Q: What does the starting design look like on its target, ferrous iron transport protein A from Clostridium?

Target: MQSLAKVQAGESCEIKWMFGNADVMNFLERYGIKEGSRIRVLGRVLDGLIIGNGKVRLALGDEVAERIQV

Antibody Fv: VH: EVQLQQSGGELAKPGASVKMSCKSSGYDLTKDGIHWAKQAAGAGLEWIGYIYAGLRLIAYNAAFKGKATLAADKSSSTAYMAAAALTSEDSAVYYCARRDDNGESYWGQGTTLTVSS VL: DVLMTQAPLTLPVSLGDQASISCRSSQALVDSKGNILLEWYLQKPGQSPALLIYKASNRLSGVPDRFSGSGSGTDFTLKISRVEAEDLGVYYCFQDVEGPFTFGGGTKLEIK

This is the structural model for those sequences.
Amino acid sequence: MQSLAKVQAGESCEIKWMFGNADVMNFLERYGIKEGSRIRVLGRVLDGLIIGNGKVRLALGDEVAERIQV
Amino acid sequence: EVQLQQSGGELAKPGASVKMSCKSSGYDLTKDGIHWAKQAAGAGLEWIGYIYAGLRLIAYNAAFKGKATLAADKSSSTAYMAAAALTSEDSAVYYCARRDDNGESYWGQGTTLTVSS
Amino acid sequence: DVLMTQAPLTLPVSLGDQASISCRSSQALVDSKGNILLEWYLQKPGQSPALLIYKASNRLSGVPDRFSGSGSGTDFTLKISRVEAEDLGVYYCFQDVEGPFTFGGGTKLEIK
């Protein structure tokens, strides 16, 4: 397992574990980001990264991405 | 009183870009998120995306990839949506909206974008 | 994407009639906590959409009790017990259980 914040752009991975603020977790689940989800890192931005699942794109700050294990 | 005030209507040529605003009052923009939706003339509503500036989270409908960019300015309590590479299919009314803790939904008045053919 | 299908497309009524609007989803709209994340909006002519019903059956504060929402699974209904002139416009169902969030195609409530 590694932090999502360390995954390279272009790579796909499966979310193994995630934790944090309940509101953040509920937000992520509504956009298809939960344990067992497959995602692709689409790129990096200042202080964060962009992920997608083909239907939605999410820009995550590094603090959120660090709490997602893949 | 919660209000979302959107910027005025826009006329644009094909290929141009526009940036529209959604100023919030009556609540702290960083404590909640702002949704954006498109309504073309005579059509239904289409969800564009969501920005939650306080949590540094942005979600986009993949159908708007390369078209829409969402941003927010905390100091002015203003959310922004930029639309690029405009075509006549982008002509629509664009809404911003938010939800409060009681389940109430607040919508801006809409910004009409007209892209000349 | 979750497809939201409304029927009818146009619903002509006389004032005082009961109206019933259907919304069908391509998958269940229940979240992990058991909430049904289905909403109903009314867009009156020249106005922004306004929320009427959330979580399938809960009326927003200030919405008249002649509006009622029901349904579960993939089948949902909005009923108006006695249509008034202020109820005319386009009704949309909306889901926010799974992104991208989606609206139904709309049902126009109009006078015969």
């Amino acid at each position: 397992m590694q932090s999502l914040a360390k995954v390279q752009a272009g790579e796909s991975c499966e979310i193994k574990w995630m934790f944090g603020n309940a509101d953040v977790m509920n937000f992520l689940e509504r956009y298809g980001i939960k344990e067992g989800s497959r995602i692709r890192v689409l790129g990096r931005v200042l202080d964060g990264l962009i992920i997608g699942n083909g239907k939605v794109r999410l820009a995550l700050g590094d603090e959120v991405a660090e709490r997602i294990q893949v | 009183e919660v209000q979302l005030q959107q910027s005025g209507g826009e006329l644009a040529k094909p290929g141009a870009s526009v940036k529209m605003s959604c100023k919030s009052s009556g609540y702290d923009l960083t404590k909640d998120g702002i949704h954006w939706a498109k309504q073309a003339a005579g059509a239904g509503l289409e969800w564009i995306g969501y920005i939650y500036a306080g949590l540094r989270l942005i979600a986009y409908n993949a159908a708007f990839k390369g078209k829409a960019t969402l941003a927010a300015d905390k100091s002015s309590s203003t959310a922004y949506m930029a639309a690029a590479a405009l075509t006549s299919e982008d002509s629509a009314v664009y809404y911003c909206a938010r939800r409060d803790d009681n389940g109430e939904s607040y919508w801006g008045q809409g910004t009409t974008l007209t892209v000349s053919s | 994407d979750v497809l939201m299908t409304q029927a009818p497309l146009t619903l002509p009524v006389s004032l005082g009639d009961q109206a019933s609007i259907s919304c069908r989803s391509s998958q269940a709209l229940v979240d992990s906590k058991g909430n049904i994340l289905l909403e109903w909006y009314l867009q009156k002519p020249g106005q922004s959409p306004a929320l009427l019903i959330y979580k399938a059956s809960n009326r927003l504060s200030g919405v008249p009790d002649r509006f009622s929402g029901s349904g579960s699974g993939t089948d949902f209904t909005l009923k108006i017990s006695r249509v008034e002139a202020e109820d005319l416009g386009v009704y949309y169902c909306f889901q926010d259980v799974e992104g991208p969030f989606t609206f139904g195609g709309g049902t126009k409530l109009e006078i015969k």

A: CDR-H2 pairs backbones with the target strand around Ala59 and covers helix residues Val24, Phe27 and Tyr31. CDR-L3 forms salt bridges with Arg30 and Lys55. H: and L: mark the antibody's heavy and light chains, target residues have no prefix, and numbering is sequential along each chain. All structures and outcomes here are computed, so real binding may differ.

Q: What comes of phenylalanine in place of H:Leu55, isoleucine in place of L:Leu37 and glycine in place of L:Pro100?

A: Predicted affinity falls. H:Leu55 originally touches Val24, and L:Pro100 rests against Lys55 and Val56. The variant cannot be placed reliably, leaving the cause unclear.

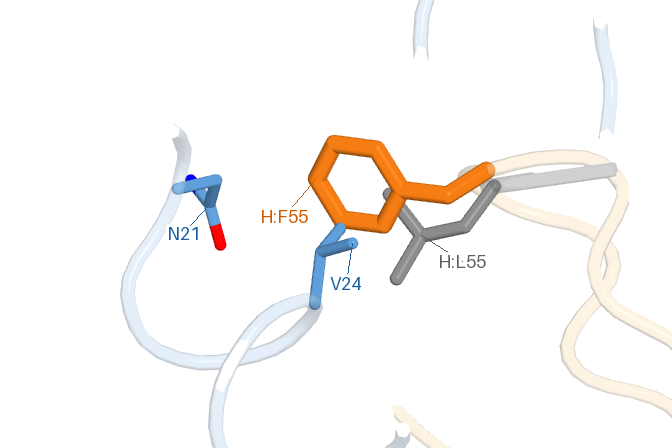
Phenylalanine (orange) in place of H:Leu55 (gray), with target residues Asn21 and Val24 (blue). Throughout, dashed lines are the polar contacts of just the one model drawn; the text goes by what most predictions agree on, which may be fewer bonds.

Q: And aspartate in place of H:Ala59, asparagine in place of L:Asp96 and proline in place of L:Phe101?

A: This is expected to be a weaker binder. Its pose is uncertain, but it may bury a charge against Phe27 and Tyr31 while sacrificing a salt bridge and aromatic packing at Arg30.

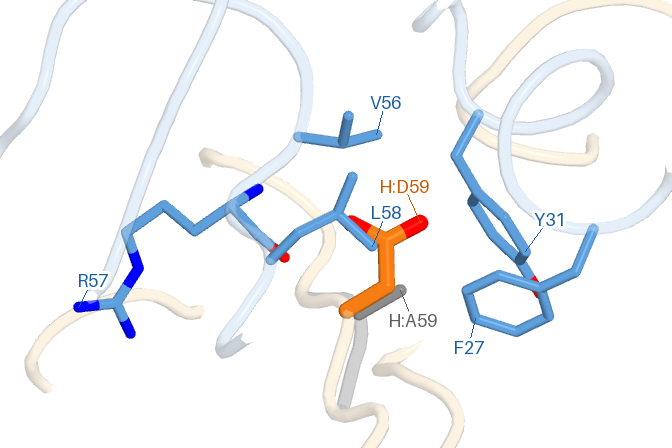
Aspartate in place of H:Ala59, overlaid on the earlier pose near Phe27 and Tyr31.

Q: What about proline in place of H:Gly33, in CDR-H1?

A: It is predicted to be damaging. The glycine makes no lasting target contact and no dependable pose emerges, so proline perhaps distorts the loop.

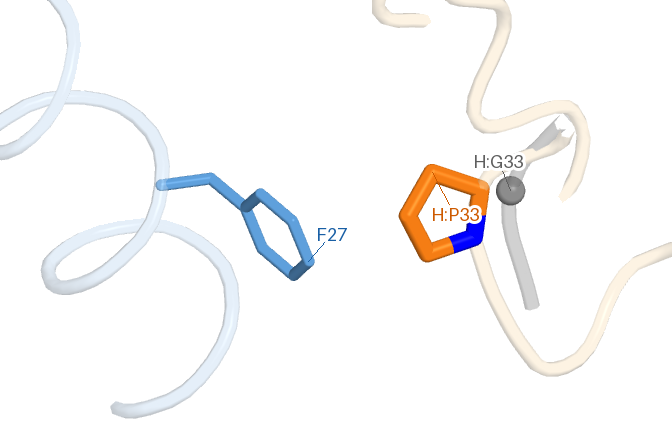
Proline in place of H:Gly33, with Phe27.

Q: How about tyrosine in place of H:Leu55 and aspartate in place of L:Glu98?

A: Predicted affinity rises, and this becomes the template, the design that later rounds build on. Tyrosine keeps the Val24 contact and adds packing and a hydrogen bond at Asn21, while the shorter acid still pairs with Lys55. Either could contribute.

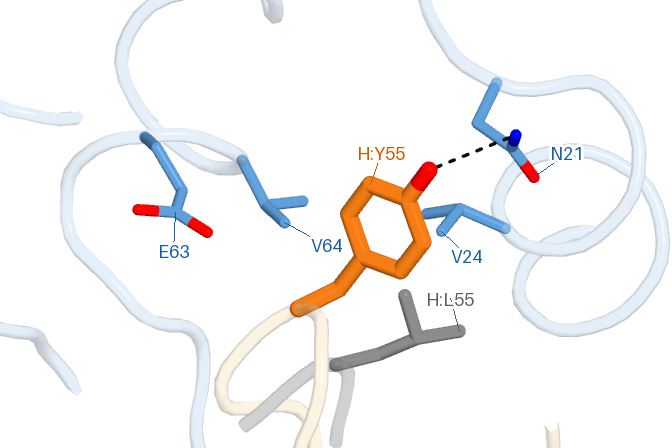
Tyrosine in place of H:Leu55, with Asn21 and Val24.

Q: Next, phenylalanine in place of H:Tyr50 and valine in place of H:Leu57?

A: The pair is expected to reduce affinity. H:Phe50 still meets Phe27, but the smaller H:Val57 touches Leu60 instead of Phe27, possibly leaving that ring less covered.

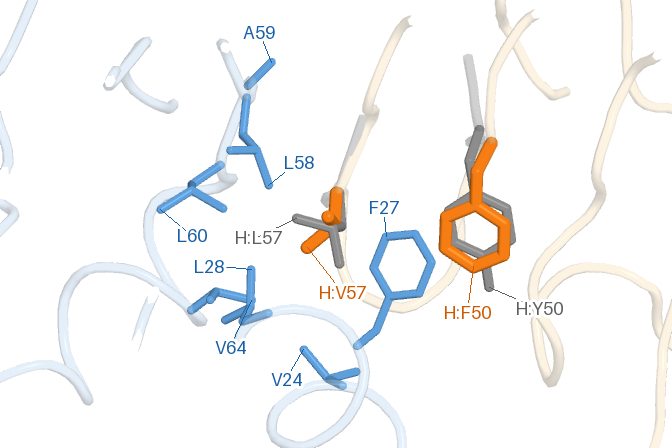
Valine in place of H:Leu57 and phenylalanine in place of H:Tyr50, with Phe27 and Leu60.

Q: Does tyrosine in place of L:Lys33, in CDR-L1, matter?

A: Predicted affinity barely moves, so the template stays. Both residues hydrogen-bond to Asn26. The ring adds packing there, while L:Asp96 loses a backbone hydrogen bond to Arg30.

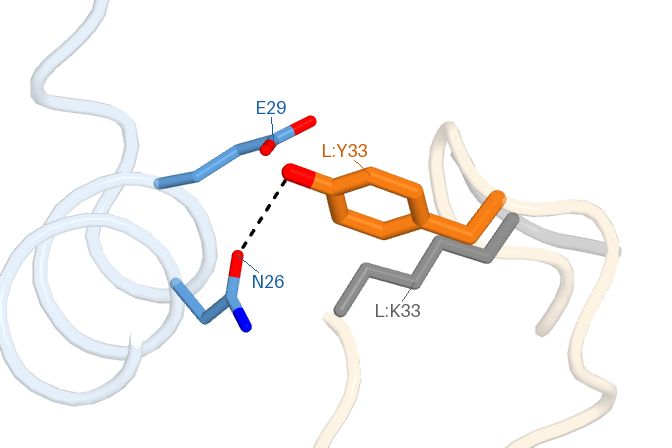
Tyrosine in place of L:Lys33, with Asn26 and Glu29.

Q: What of tryptophan in place of H:Tyr50 and threonine in place of L:Gly99?

A: Predicted affinity falls sharply, with no trustworthy pose. In the template, H:Tyr50 lies against Phe27 and L:Gly99 bonds backbone to backbone with Arg30. Extra bulk may crowd either spot.

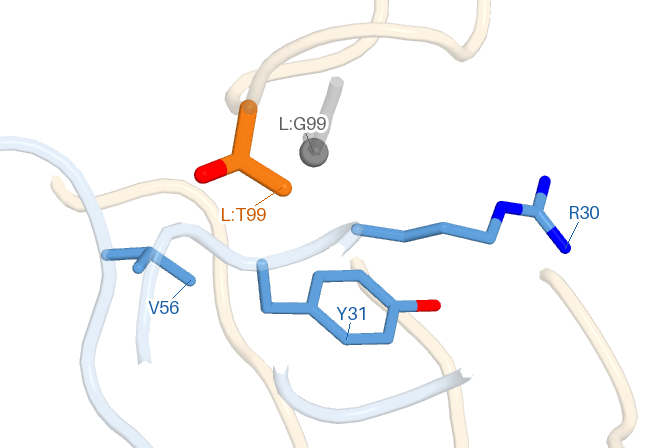
Threonine in place of L:Gly99, with Arg30, Tyr31 and Val56.

Q: And glutamate in place of L:Asp96 with asparagine in place of L:Val97, both in CDR-L3?

A: They are predicted to be tolerated, without gain, and are not kept. The longer acid preserves the Arg30 salt bridge, and L:Asn97, like valine, only grazes Arg30. Packing grows elsewhere, but H:Tyr60 loses its backbone bond with Arg57.

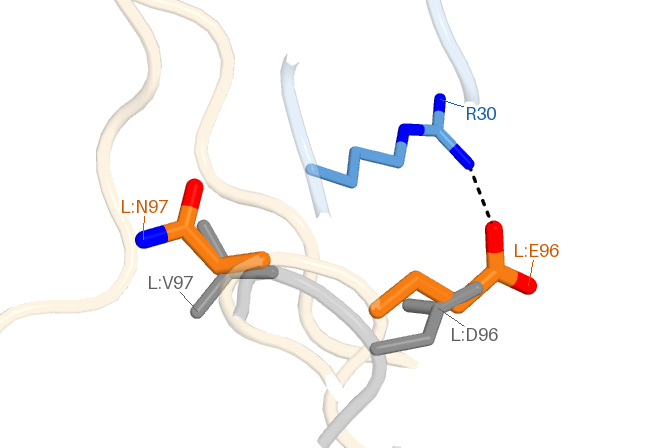
Glutamate in place of L:Asp96 and asparagine in place of L:Val97, with Arg30.

Q: What follows from asparagine in place of H:Tyr52 and isoleucine in place of H:Tyr55?

A: Predicted affinity holds level, and the template stands. The faint contacts of H:Tyr52 vanish, and H:Ile55 keeps Val24 but gives up Asn21, suggesting that hydrogen bond is dispensable.

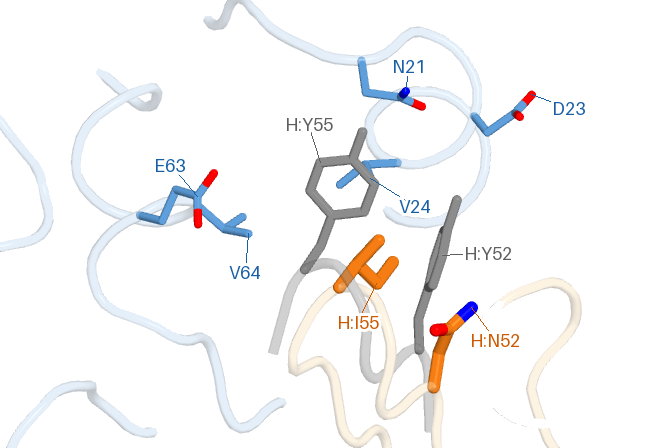
Isoleucine in place of H:Tyr55 and asparagine in place of H:Tyr52, with Asn21 and Val24.

Q: How do asparagine in place of L:Lys33 and histidine in place of L:Phe101 fare?

A: They are expected to enhance affinity, and both enter the template. Histidine keeps a ring against Arg30 and Tyr31 and adds a hydrogen bond to Tyr31. That and new CDR-H2 contacts with Asp23 may outweigh the hydrogen bonds lost at Asn26 and Arg30.

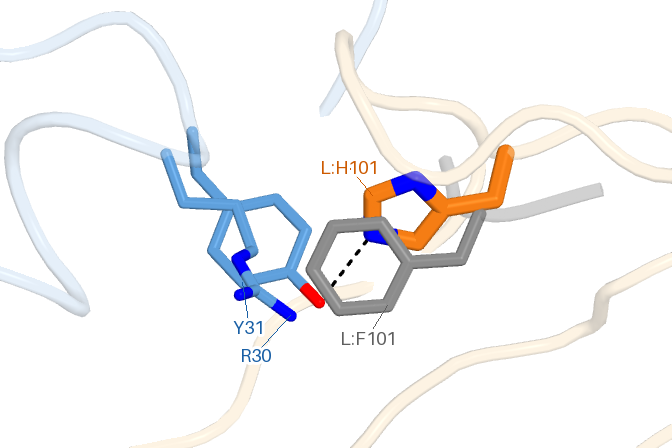
Histidine in place of L:Phe101, with Arg30 and Tyr31.

Q: Now glycine in place of H:Leu57, leucine in place of H:Ile58 and asparagine in place of L:Asp96?

A: A weaker binder is expected. Glycine abandons the hydrophobic patch of Val24, Phe27, Leu60 and Val64, a plausible cost, whereas H:Leu58 retains the Ala59 contacts. L:Asn96 loses the Arg30 salt bridge, though L:Asp31 forms another.

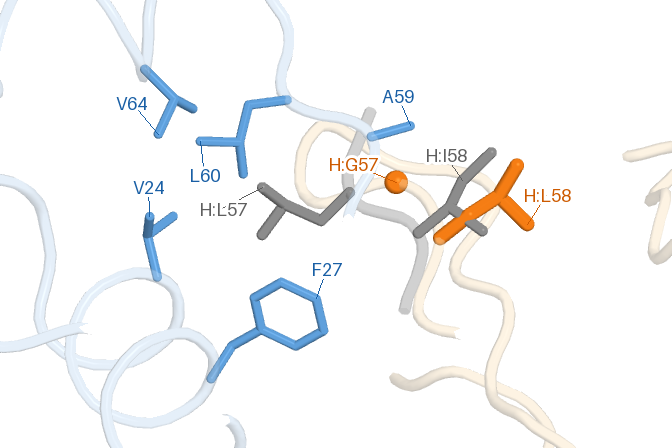
Leucine in place of H:Ile58 and glycine in place of H:Leu57, with Phe27, Ala59 and Leu60.

Q: What about glutamine in place of L:Val30, leucine in place of L:Asp96 and serine in place of L:Val97?

A: Together they are predicted to be advantageous, and all carry forward. L:Leu96 trades the Arg30 salt bridge for a backbone hydrogen bond. Like their predecessors, L:Ser97 only brushes Arg30 and L:Gln30 makes no stable contact. These contacts do not clearly explain the gain.

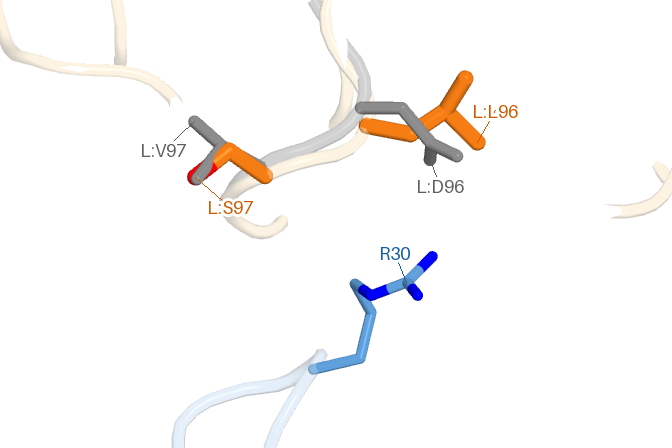
Leucine in place of L:Asp96 and serine in place of L:Val97, with Arg30.

Q: And tryptophan in place of H:Tyr50, asparagine in place of H:Tyr55 and tyrosine in place of L:Ser97?

A: This is expected to be a far weaker binder. Tryptophan reaches beyond Phe27 to Arg30 and Tyr31, H:Asn55 loses Asn21 and Asp23, and L:Tyr97 stays peripheral. Both rounds with this tryptophan fare badly, hinting at crowding, though neither isolates it.

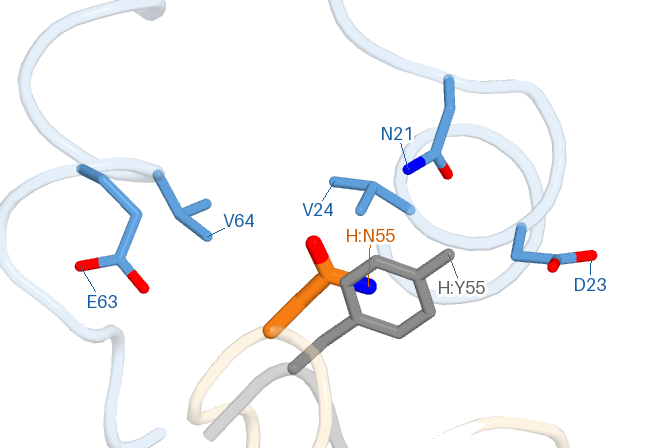
Asparagine in place of H:Tyr55, with Asn21, Asp23 and Val24.

Q: What happens with phenylalanine in place of H:Arg56 and leucine in place of L:Pro100?

A: Predicted affinity falls steeply, and the pose is unresolved. Phenylalanine cannot reproduce arginine's salt bridge with Asp47, and losing proline may loosen the loop against Lys55 and Val56.

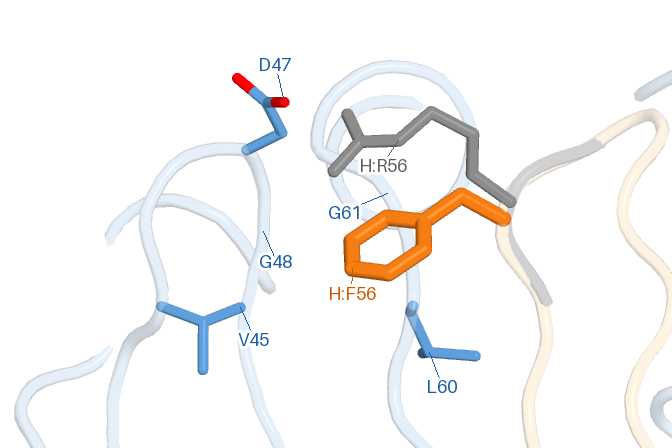
Phenylalanine in place of H:Arg56, with Asp47 and Gly61.

Q: And phenylalanine in place of H:Leu57 alone?

A: That substitution is expected to reduce affinity. The ring keeps Leu60 but leaves Val24, Phe27 and Val64 for Leu28, Tyr31 and Leu58, and H:Ala59 loses Phe27. Shape seems to matter here as well as hydrophobicity.

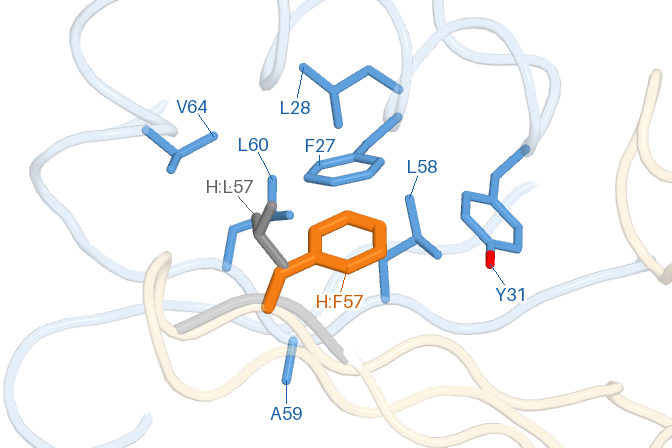
Phenylalanine in place of H:Leu57, with Phe27, Leu28, Tyr31 and Leu60.

Q: How about glycine in place of H:Ala59 with leucine in place of L:Pro100?

A: The combination is predicted to be severely damaging. No reliable pose emerges. It removes the methyl group facing Phe27 and Tyr31 along with the proline beside Lys55 and Val56, and either loss could be responsible.

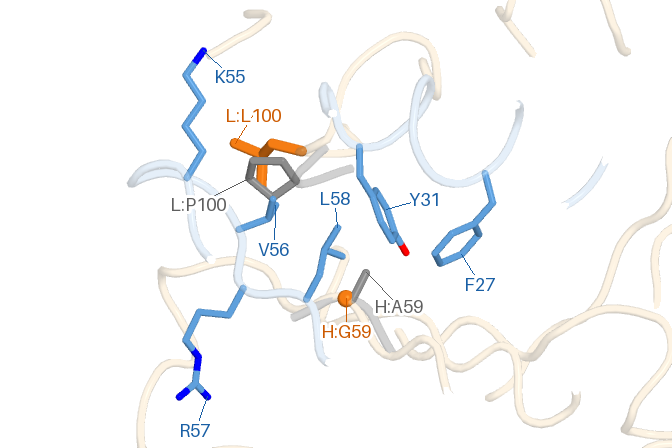
Glycine in place of H:Ala59 and leucine in place of L:Pro100, with Phe27, Tyr31, Lys55 and Val56.

Q: What does glutamate in place of H:Tyr50 do?

A: Predicted affinity rises, and it joins the template. Glutamate still lies against Phe27, and adds a salt bridge with Arg30 and a hydrogen bond to Tyr31. It appears to suit this partly polar helix face, even though L:Leu96 loses its backbone bond.

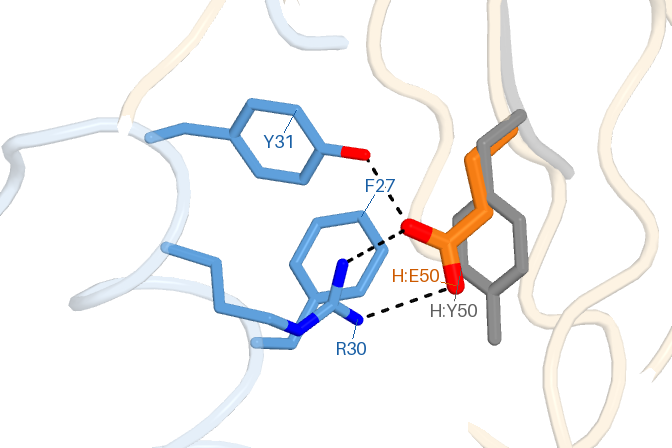
Glutamate in place of H:Tyr50, with Phe27, Arg30 and Tyr31.

Q: And isoleucine in place of H:Tyr55 by itself?

A: Predicted affinity is essentially unchanged, so tyrosine stays. Isoleucine forfeits hydrogen bonds to Asn21 and Asp23 but nestles against Asp23, Val24 and Phe27, which may compensate.

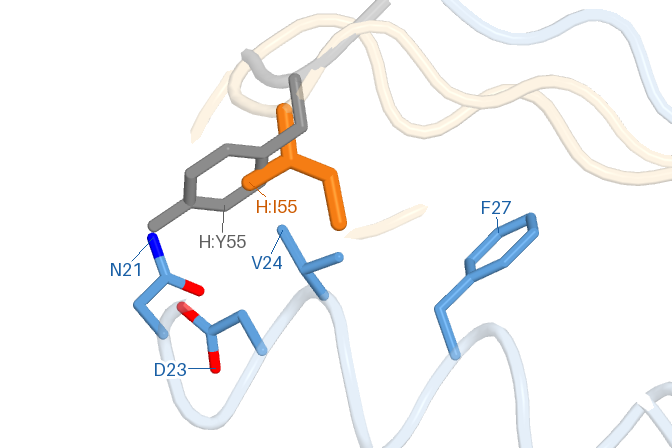
Isoleucine in place of H:Tyr55, with Asn21, Asp23, Val24 and Phe27.

Q: Which design comes out best overall?

A: The template carrying H:Glu50, H:Tyr55, L:Gln30, L:Asn33, L:Leu96, L:Ser97, L:Asp98 and L:His101. It is expected to be a far stronger binder than the start, and its interface is confidently modelled.

Its sequences: VH: EVQLQQSGGELAKPGASVKMSCKSSGYDLTKDGIHWAKQAAGAGLEWIGEIYAGYRLIAYNAAFKGKATLAADKSSSTAYMAAAALTSEDSAVYYCARRDDNGESYWGQGTTLTVSS VL: DVLMTQAPLTLPVSLGDQASISCRSSQALQDSNGNILLEWYLQKPGQSPALLIYKASNRLSGVPDRFSGSGSGTDFTLKISRVEAEDLGVYYCFQLSDGPHTFGGGTKLEIK

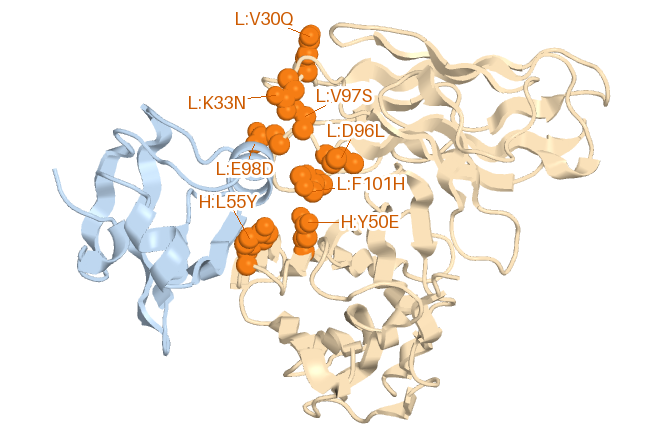
The final complex, with the target pale blue, the binder pale orange and side chains that differ from the start as orange spheres.

Q: So what does this target want from a binder?

A: The predictions favor side chains that both pack and form polar bonds at Arg30 and Tyr31: H:Glu50, which helps on its own, and probably L:His101. The hydrophobic patch around Phe27 and Leu60 suits the medium-sized H:Leu57, with little H:Ala59 alongside, while Val24 accepts either H:Tyr55 or H:Ile55. The favored design also keeps backbone bonds through H:Ile58, H:Tyr60, H:Ala62 and L:Gly99, and pairs H:Arg56 with Asp47 and Glu63, and L:Asp98 with Lys55.

The predictions argue against phenylalanine in place of H:Leu57 and proline in place of H:Gly33. On evidence from combined substitutions only, they also discourage H:Trp50, shrinking H:Leu57, and replacing H:Arg56, H:Ala59, L:Gly99 or L:Pro100.